The target is coactosin-like protein.

Target sequence: MATKIDKEACRAAYNLVRDDGSAVIWVTFKYDGSTIVPGEQGAEYQDFIQECTDDVRLFAFVRFTTGDAMSKRSKFALITWIGENVSGLQRAKTGTDKTLVKEVVQVPSASADDETCDAESPSLFRAHL

Starting minibinder sequence: GLPILVLPPGGDFDVTIWDDNGNEVTVTFRLVEKGDDSYTYDATATDNDGDTKTFRVTGKDKSDNNKTEPDFKSSLPDYDVTFVLRKKKKQ

Computed backbone of the complex, before any changes:
């Protein structure tokens, strides 16, 4: 069964979180049959945590803020949650379906000149670890 | 002051974040052992180049749900983020 995504609705939910002026800091994307659609949203991160139950699988786009009061910057994360009771088949399908969500939540660089997508990245893990 | 991204324990999850240049890293957490008051994960971090690093982390929950101390903590300073696992509050 091929998974579909409601791109227009999911993009609207993404844009709400992407907008630093919005009070909404998280949205979920859930399965409605074989279609990924927007789920819940909120202004309190702890409410997102309550959505991550043992019987559900979901994706989430979340905003968090870095820096100081004079130069605040927003950072974003795309999260995949797969509860402990979700079947192995659905675990594998959720992993491949993440690609559909990534088409909707294309997050550019936070810098002002992020149109310069570079193909050379430092190996940040090796320098960190 | 790194930002903290809080995640519940008890499931499998991954997190994708991006640095200031648009480079992404994905950290996949797979639950490998769950004790009475502990969780052990295999975490695999993968960057844009496909380079991976795997590490095992164990957290113990000796605090109530209202404390700010994490069950375990893992930092990615090049991405200005710290991963924290906390138990969900009971319903």
């Amino acid at each position: 069964m091929a998974t579909k995504i409601d791109k227009e609705a999911c993009r609207a939910a993404y844009n709400l979180v992407r907008d630093d002026g919005s009070a909404v800091i998280w949205v979920t994307f859930k399965y409605d049959g074989s279609t990924i659609v927007p789920g819940e949203q909120g202004a309190e991160y702890q409410d997102f945590i309550q959505e991550c139950t043992d019987d559900v699988r979901l994706f989430a786009f979340v905003r968090f803020t870095t820096g100081d009061a004079m130069s605040k910057r927003s950072k974003f994360a795309l999260i995949t949650w797969i509860g402990e009771n979700v079947s192995g088949l659905q675990r594998a399908k959720t992993g491949t379906d993440k690609t559909l969500v990534k088409e909707v939540v294309q997050v550019p660089s936070a810098s002002a000149d992020d149109e310069t997508c570079d193909a050379e990245s430092p190996s940040l893990f090796r320098a960190h670890l | 002051g790194l930002p903290i991204l809080v995640l519940p324990p008890g499931g499998d999850f991954d997190v994708t974040i991006w640095d200031d240049n648009g480079n992404e890293v994905t950290v996949t957490f797979r639950l490998v052992e769950k004790g009475d008051d502990s969780y052990t994960y295999d975490a695999t971090a993968t960057d844009n180049d496909g380079d991976t690093k795997t590490f095992r982390v164990t957290g113990k929950d000796k605090s109530d749900n209202n404390k700010t101390e994490p069950d375990f903590k893992s930092s990615l300073p090049d991405y200005d983020v710290t991963f924290v696992l906390r138990k969900k509050k009971k319903q």

All structures and binding outcomes here are computed predictions, not measurements.

## Candidate 1

What happens when the binder takes four replacements: leucine 2 to proline, proline 3 to alanine, aspartate 19 to asparagine and leucine 85 to phenylalanine? Pro3 rests on target Phe64 and Thr66, Asp19 grazes target Lys75 and Leu124, and neither leucine makes steady contact.

The candidate comes out ahead of the starting design in the prediction and becomes the baseline. The binder shifts: Ala3 keeps proline's contacts and reaches target Lys75, as do binder Val81 and the backbone of binder Tyr79. This reseating may explain the gain, though no single replacement can be credited.

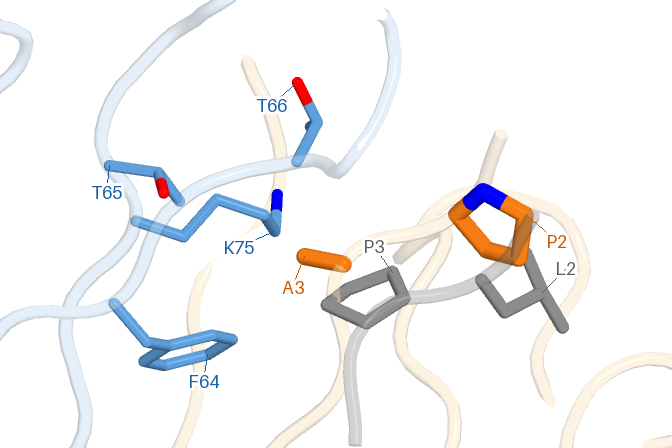
Proline 3 to alanine and leucine 2 to proline, with old side chains gray, new ones orange, and target Phe64, Thr65, Thr66 and Lys75 blue. Each close-up shows one of several predicted models, with close polar atoms joined by dashes; the description keeps to bonds found in a majority of the models.

## Candidate 2

Binder Asp14 hydrogen-bonds to target Thr80 and forms a salt bridge with target Lys98. How does aspartate 14 to asparagine fare?

It comes out level in the prediction, so the baseline stays. Asn14 keeps the backbone pairing and hydrogen-bonds to both partners, which suggests that a neutral polar group can stand in for the charge.

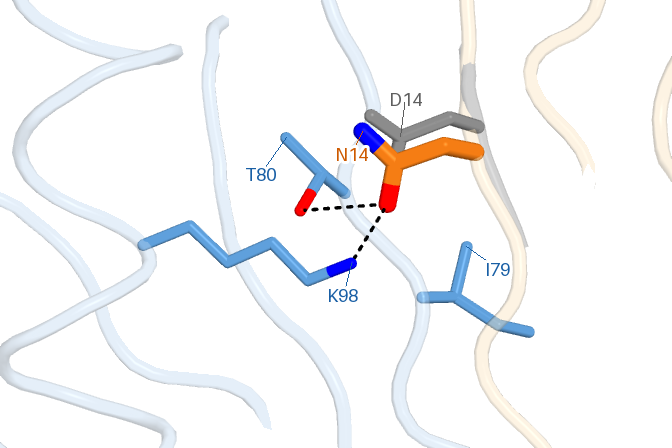
Aspartate 14 to asparagine, beside target Ile79, Thr80 and Lys98.

## Candidate 3

What does isoleucine 4 to lysine do, where the binder's first strand only brushes target Phe64 and Thr65?

The prediction is about even, and Ile4 stays. Lysine also just brushes Phe64, so this side chain probably contributes little.

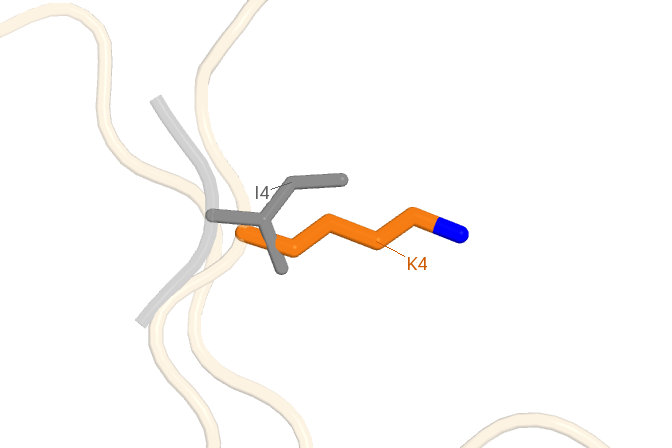
Isoleucine 4 to lysine, with no target residue near enough to draw.

## Candidate 4

What follows from combining glycine 11 to alanine, aspartate 14 to asparagine, isoleucine 17 to alanine and aspartate 20 to leucine? Gly11 grazes target Trp81, Ile82 and Glu84, and Asp14 bonds to target Thr80 and Lys98. Ile17 lies against target Ala77, while Asp20 pairs with target Arg73.

This candidate comes out far behind in the prediction and is dropped. The binder shifts, and although Ala11 settles against Trp81, Ala17 hardly reaches Ala77 and Leu20 cannot form the salt bridge. Since Asn14 alone is tolerated, the lost packing and the lost Arg73 pairing are plausible causes, but neither is tested separately.

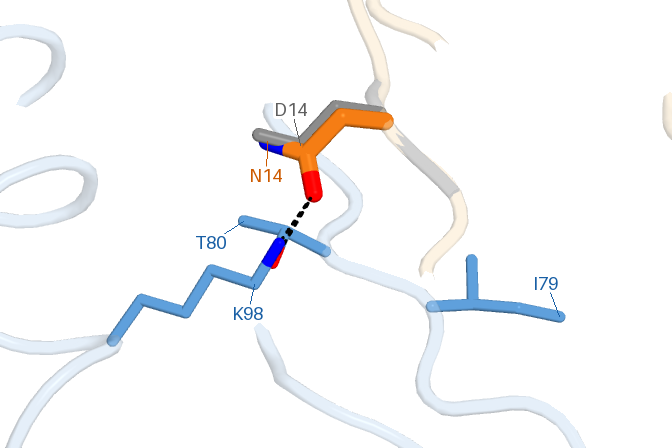
Aspartate 14 to asparagine within this combination, near target Ile79, Thr80 and Lys98.

## Candidate 5

In the binder's second strand, Val15 sits against target Ile79. What is the effect of valine 15 to methionine?

Methionine comes out behind in the prediction, so valine stays. Met15 still meets Ile79, but binder Ile17 loses target Ala77 and binder Tyr79 loses its bond to target Lys75, despite new contacts elsewhere. The longer side chain may disturb a fit that suits compact, strand-favoring valine.

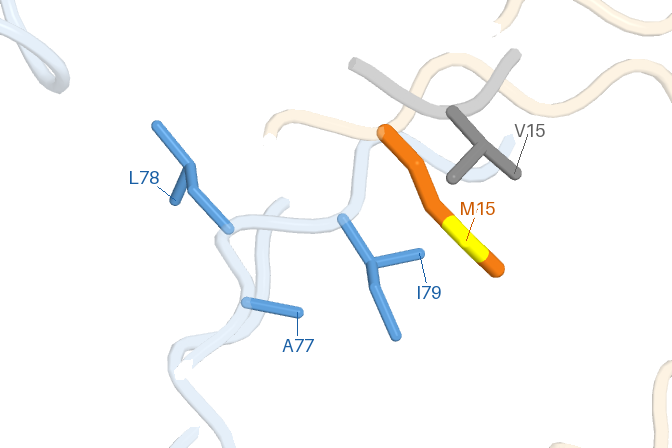
Valine 15 to methionine, with target Ala77, Leu78 and Ile79.

## Candidate 6

Lys88, in the binder's tail, touches target Cys52 and hydrogen-bonds to its backbone. How does lysine 88 to alanine compare?

The two come out level in the prediction, leaving the baseline unchanged. Ala88 rests on target Ile49 instead, perhaps offsetting the lost bond.

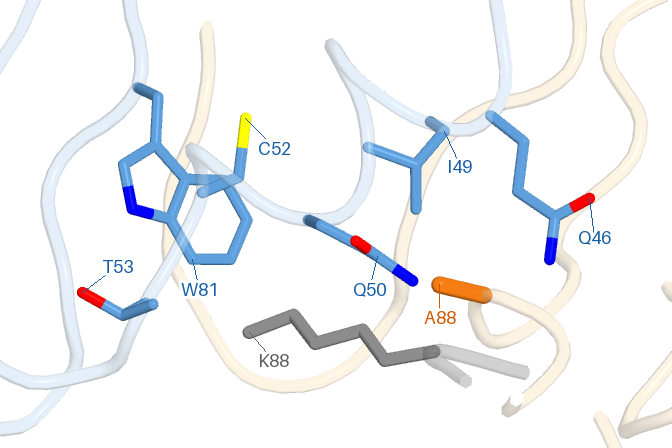
Lysine 88 to alanine, near target Ile49, Gln50, Cys52 and Thr53.

## Candidate 7

Binder Trp18 lies in a hydrophobic patch of target Phe61, Phe76, Ala77, Val105 and Val107. What comes of tryptophan 18 to lysine?

The prediction is roughly a tie, and Trp18 stays. In a shifted pose, Lys18 hydrogen-bonds to the Val107 backbone and lies along target Pro108 and Ser109. These contacts may compensate for losing the aromatic ring.

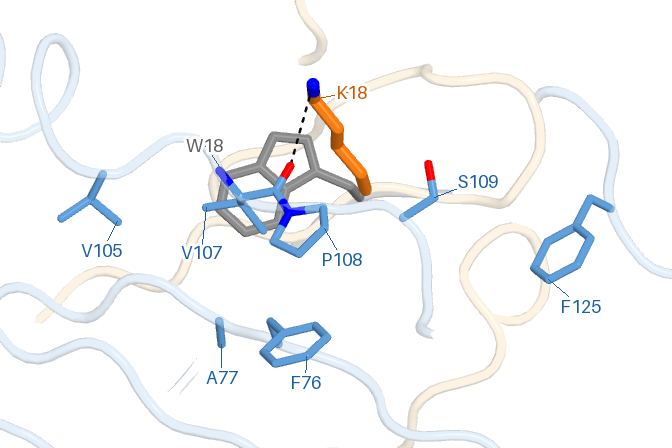
Tryptophan 18 to lysine, among target Phe76, Ala77, Val107, Pro108 and Ser109.

## Candidate 8

Does glycine 1 to asparagine matter, where the binder's tip skims target Thr66, Gly67 and Asp68?

It comes out even in the prediction and is not kept. Asn1 only skims Thr66, probably too loosely to matter.

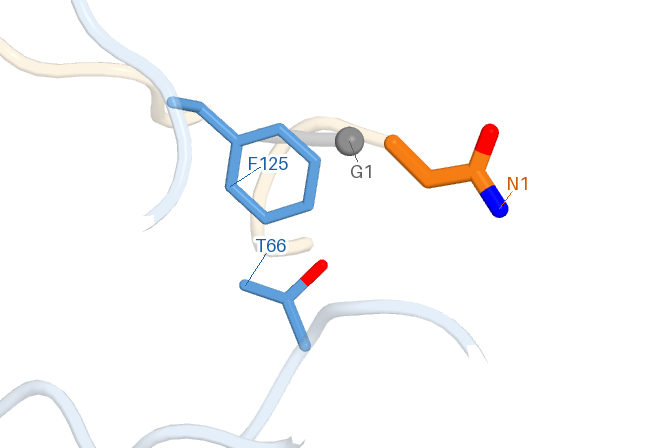
Glycine 1 to asparagine, with target Thr66 and Phe125.

## Candidate 9

Val6, in the binder's first strand, leans on target Tyr45 and hydrogen-bonds to it through the backbone. Where does valine 6 to proline land?

Proline comes out ahead in the prediction and joins the baseline. Both Tyr45 interactions persist, while binder Arg86 gains target Gln46 and Ile49, and binder Lys88 gains target Thr53. Proline's ring restricts the backbone, possibly holding it in a shape that suits this target helix.

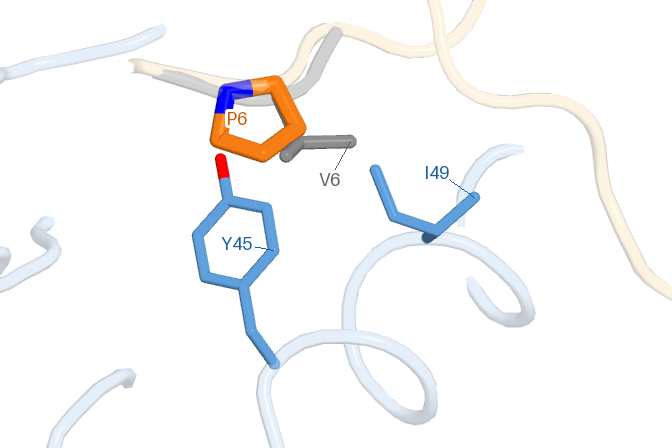
Valine 6 to proline, beside target Tyr45 and Ile49.

## Candidate 10

Arg86, in the binder's last strand, now lies against target Gln46 and Ile49. What does reversing its charge, arginine 86 to glutamate, do?

The candidate draws level in the prediction, and Arg86 remains. Glu86 hydrogen-bonds to Gln46 and still touches Ile49. Both partners are uncharged, which may be why either charge serves.

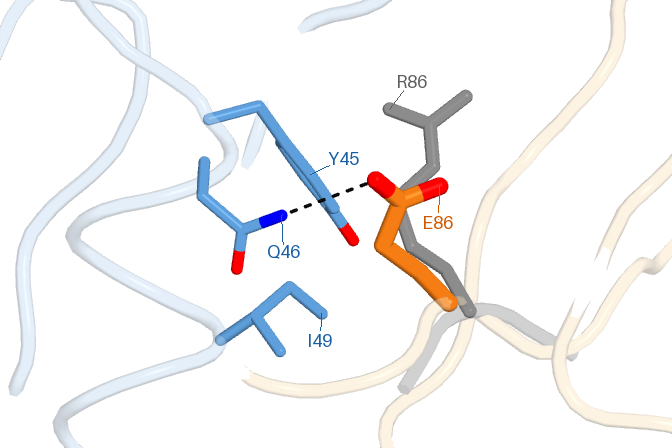
Arginine 86 to glutamate, near target Tyr45, Gln46 and Ile49.

## Candidate 11

Binder Leu5 nestles against target Tyr45 and Phe64. How does leucine 5 to glutamine turn out?

In the prediction it comes out far behind, and leucine is retained. The binder moves: Gln5 touches Tyr45 and bonds to it through the backbone, but loses Phe64, and binder Pro6 lets go of Tyr45. A polar amide is probably a poor substitute for leucine against these aromatic rings.

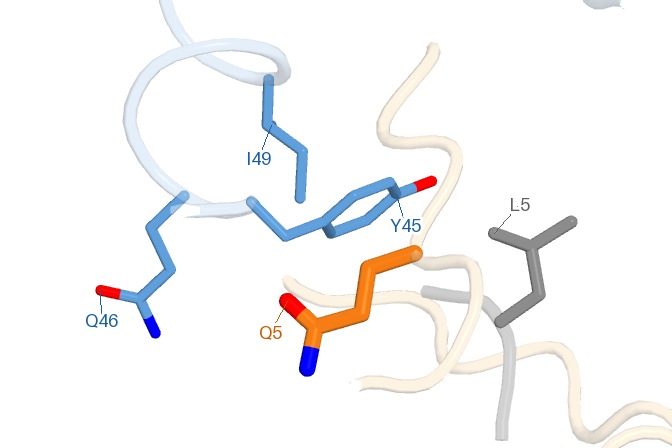
Leucine 5 to glutamine, with the old binder overlaid on the new pose, near target Tyr45, Gln46 and Ile49.

## Candidate 12

What about proline 2 to valine, aspartate 14 to glutamate, asparagine 23 to aspartate and lysine 53 to leucine together? Pro2 grazes target Gly67, Asp14 bonds to target Thr80 and Lys98, Asn23 touches target Ser121, and Lys53 meets target Phe125 and Leu129.

The set comes out behind in the prediction and is discarded. Glu14 keeps the backbone pairing and salt bridge but loses the other Thr80 hydrogen bonds, and Asp23 leaves Ser121. Val2 remains peripheral, while Leu53 meets target Phe125 and Ala127. Glutamate may be too long for Thr80, though its effect is not isolated.

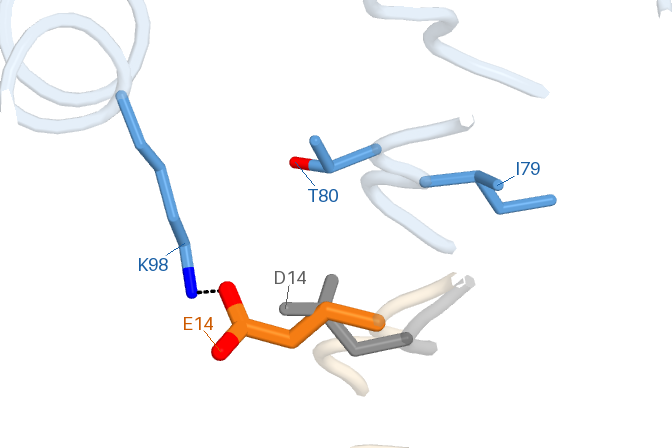
Aspartate 14 to glutamate, beside target Ile79, Thr80 and Lys98.

## Candidate 13

Binder Leu76 has no steady target contact in this baseline. What changes with leucine 76 to isoleucine?

The prediction comes out level, so Leu76 stays. Isoleucine only brushes target Leu124, apparently adding little.

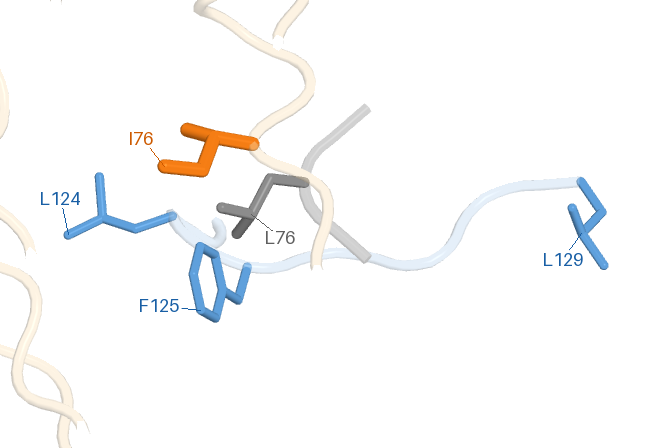
Leucine 76 to isoleucine, near target Leu124, Phe125 and Leu129.

## Candidate 14

Tyr79, in a binder loop, hydrogen-bonds through its backbone to target Lys75. How does tyrosine 79 to lysine do?

Lysine comes out behind in the prediction and is set aside. It makes no lasting contact, and binder Asp14 and Ile17 lose contacts too. A positive charge near Lys75, or a changed loop shape, could be responsible.

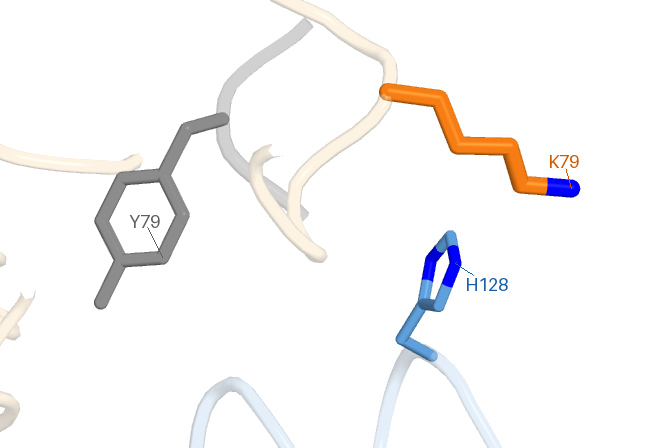
Tyrosine 79 to lysine, with the old binder overlaid on the new pose, near target His128.

## Candidate 15

Binder Thr16 pairs backbones with target Leu78 and hydrogen-bonds to target Lys98. What results from threonine 16 to lysine?

Neither version pulls ahead in the prediction, and Thr16 stays. Lys16 keeps the pairing but sits near the like charge of target Lys102, which loses its salt bridge to binder Glu24. The backbone bond may be what counts most here.

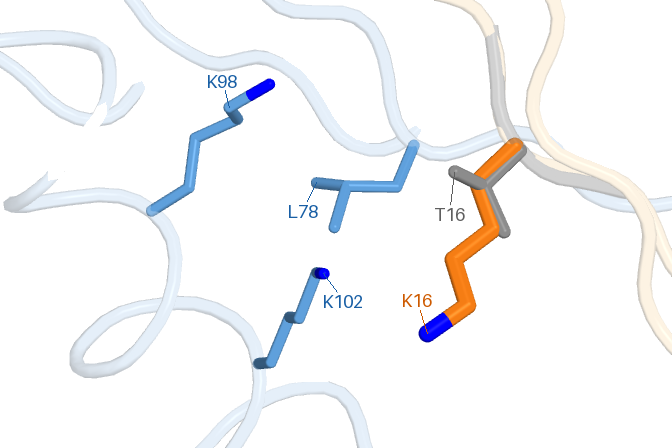
Threonine 16 to lysine, with target Leu78, Lys98 and Lys102.

## Candidate 16

What does proline 2 to glycine bring, given that binder Pro2 only grazes target Gly67?

It finishes even in the prediction and is not adopted. Gly2 has no steady contact, and rigidity here seems to matter little.

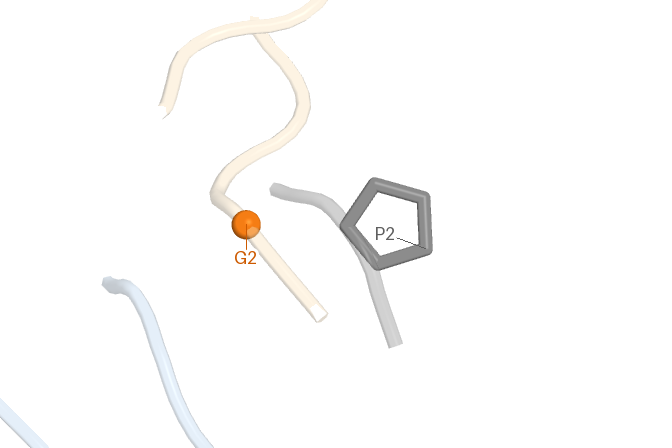
Proline 2 to glycine, with no target residue close enough to show.

## Candidate 17

Thr46, in the binder's fourth strand, lightly touches target Leu124. Does threonine 46 to serine make a difference?

The baseline holds, as the two come out level in the prediction. Serine loses that faint contact, which probably contributes little.

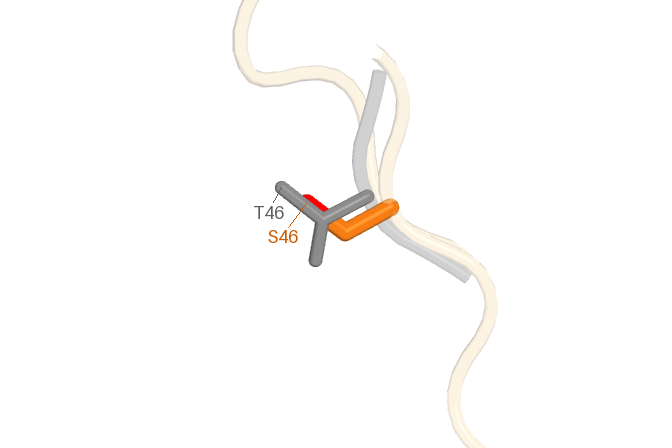
Threonine 46 to serine, with no target residue within drawing range.

## Candidate 18

Pro9, in the loop after the binder's first strand, skims target Trp81. How does proline 9 to valine fare?

Valine comes out ahead in the prediction and enters the baseline. It too only skims Trp81, and binder Asp14 loses its packing against target Lys98 while keeping the salt bridge. The contacts do not explain the gain.

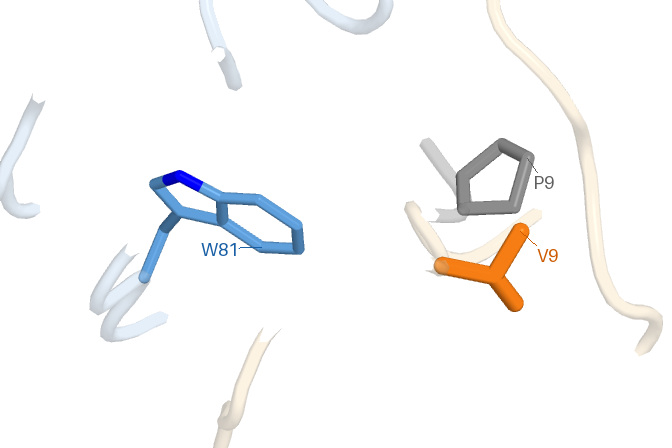
Proline 9 to valine, beside target Trp81.

## What this target wants

Candidate 18 is the best design, carrying the replacements from candidates 1, 9 and 18. It comes out far ahead of the start in the prediction, with a confidently modelled interface.

Final sequence: GPAILPLPVGGDFDVTIWNDNGNEVTVTFRLVEKGDDSYTYDATATDNDGDTKTFRVTGKDKSDNNKTEPDFKSSLPDYDVTFVFRKKKKQ

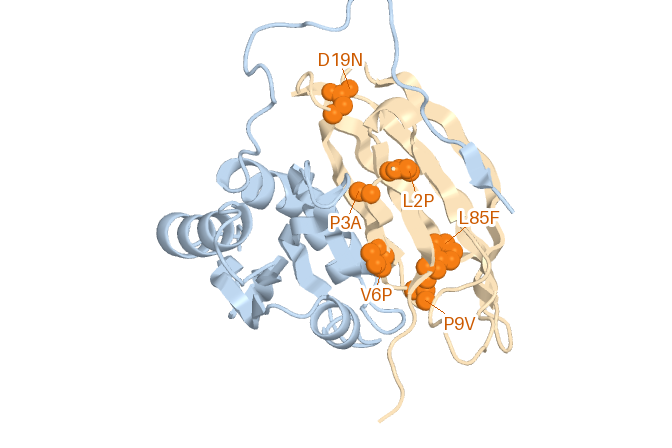
The final complex, with the target pale blue, the binder pale orange and side chains that differ from the start as orange spheres.

The predictions favor a binder strand whose positions 12, 14 and 16 pair backbones with target Ile82, Thr80 and Leu78. Along it, they favor a short polar residue at 14 and compact valine at 15. Ile17 against target Ala77 and Asp20 opposite target Arg73 look worth keeping, though neither is tested alone.

They also favor hydrophobic leucine at binder position 5 against target Tyr45 and Phe64, proline at 6, valine at 9 and tyrosine at 79. Binder positions 18, 86 and 88 touch the target but accept quite different side chains. The replacements to avoid, as modelled, are polar glutamine at 5 above all, then long methionine at 15 and positively charged lysine at 79.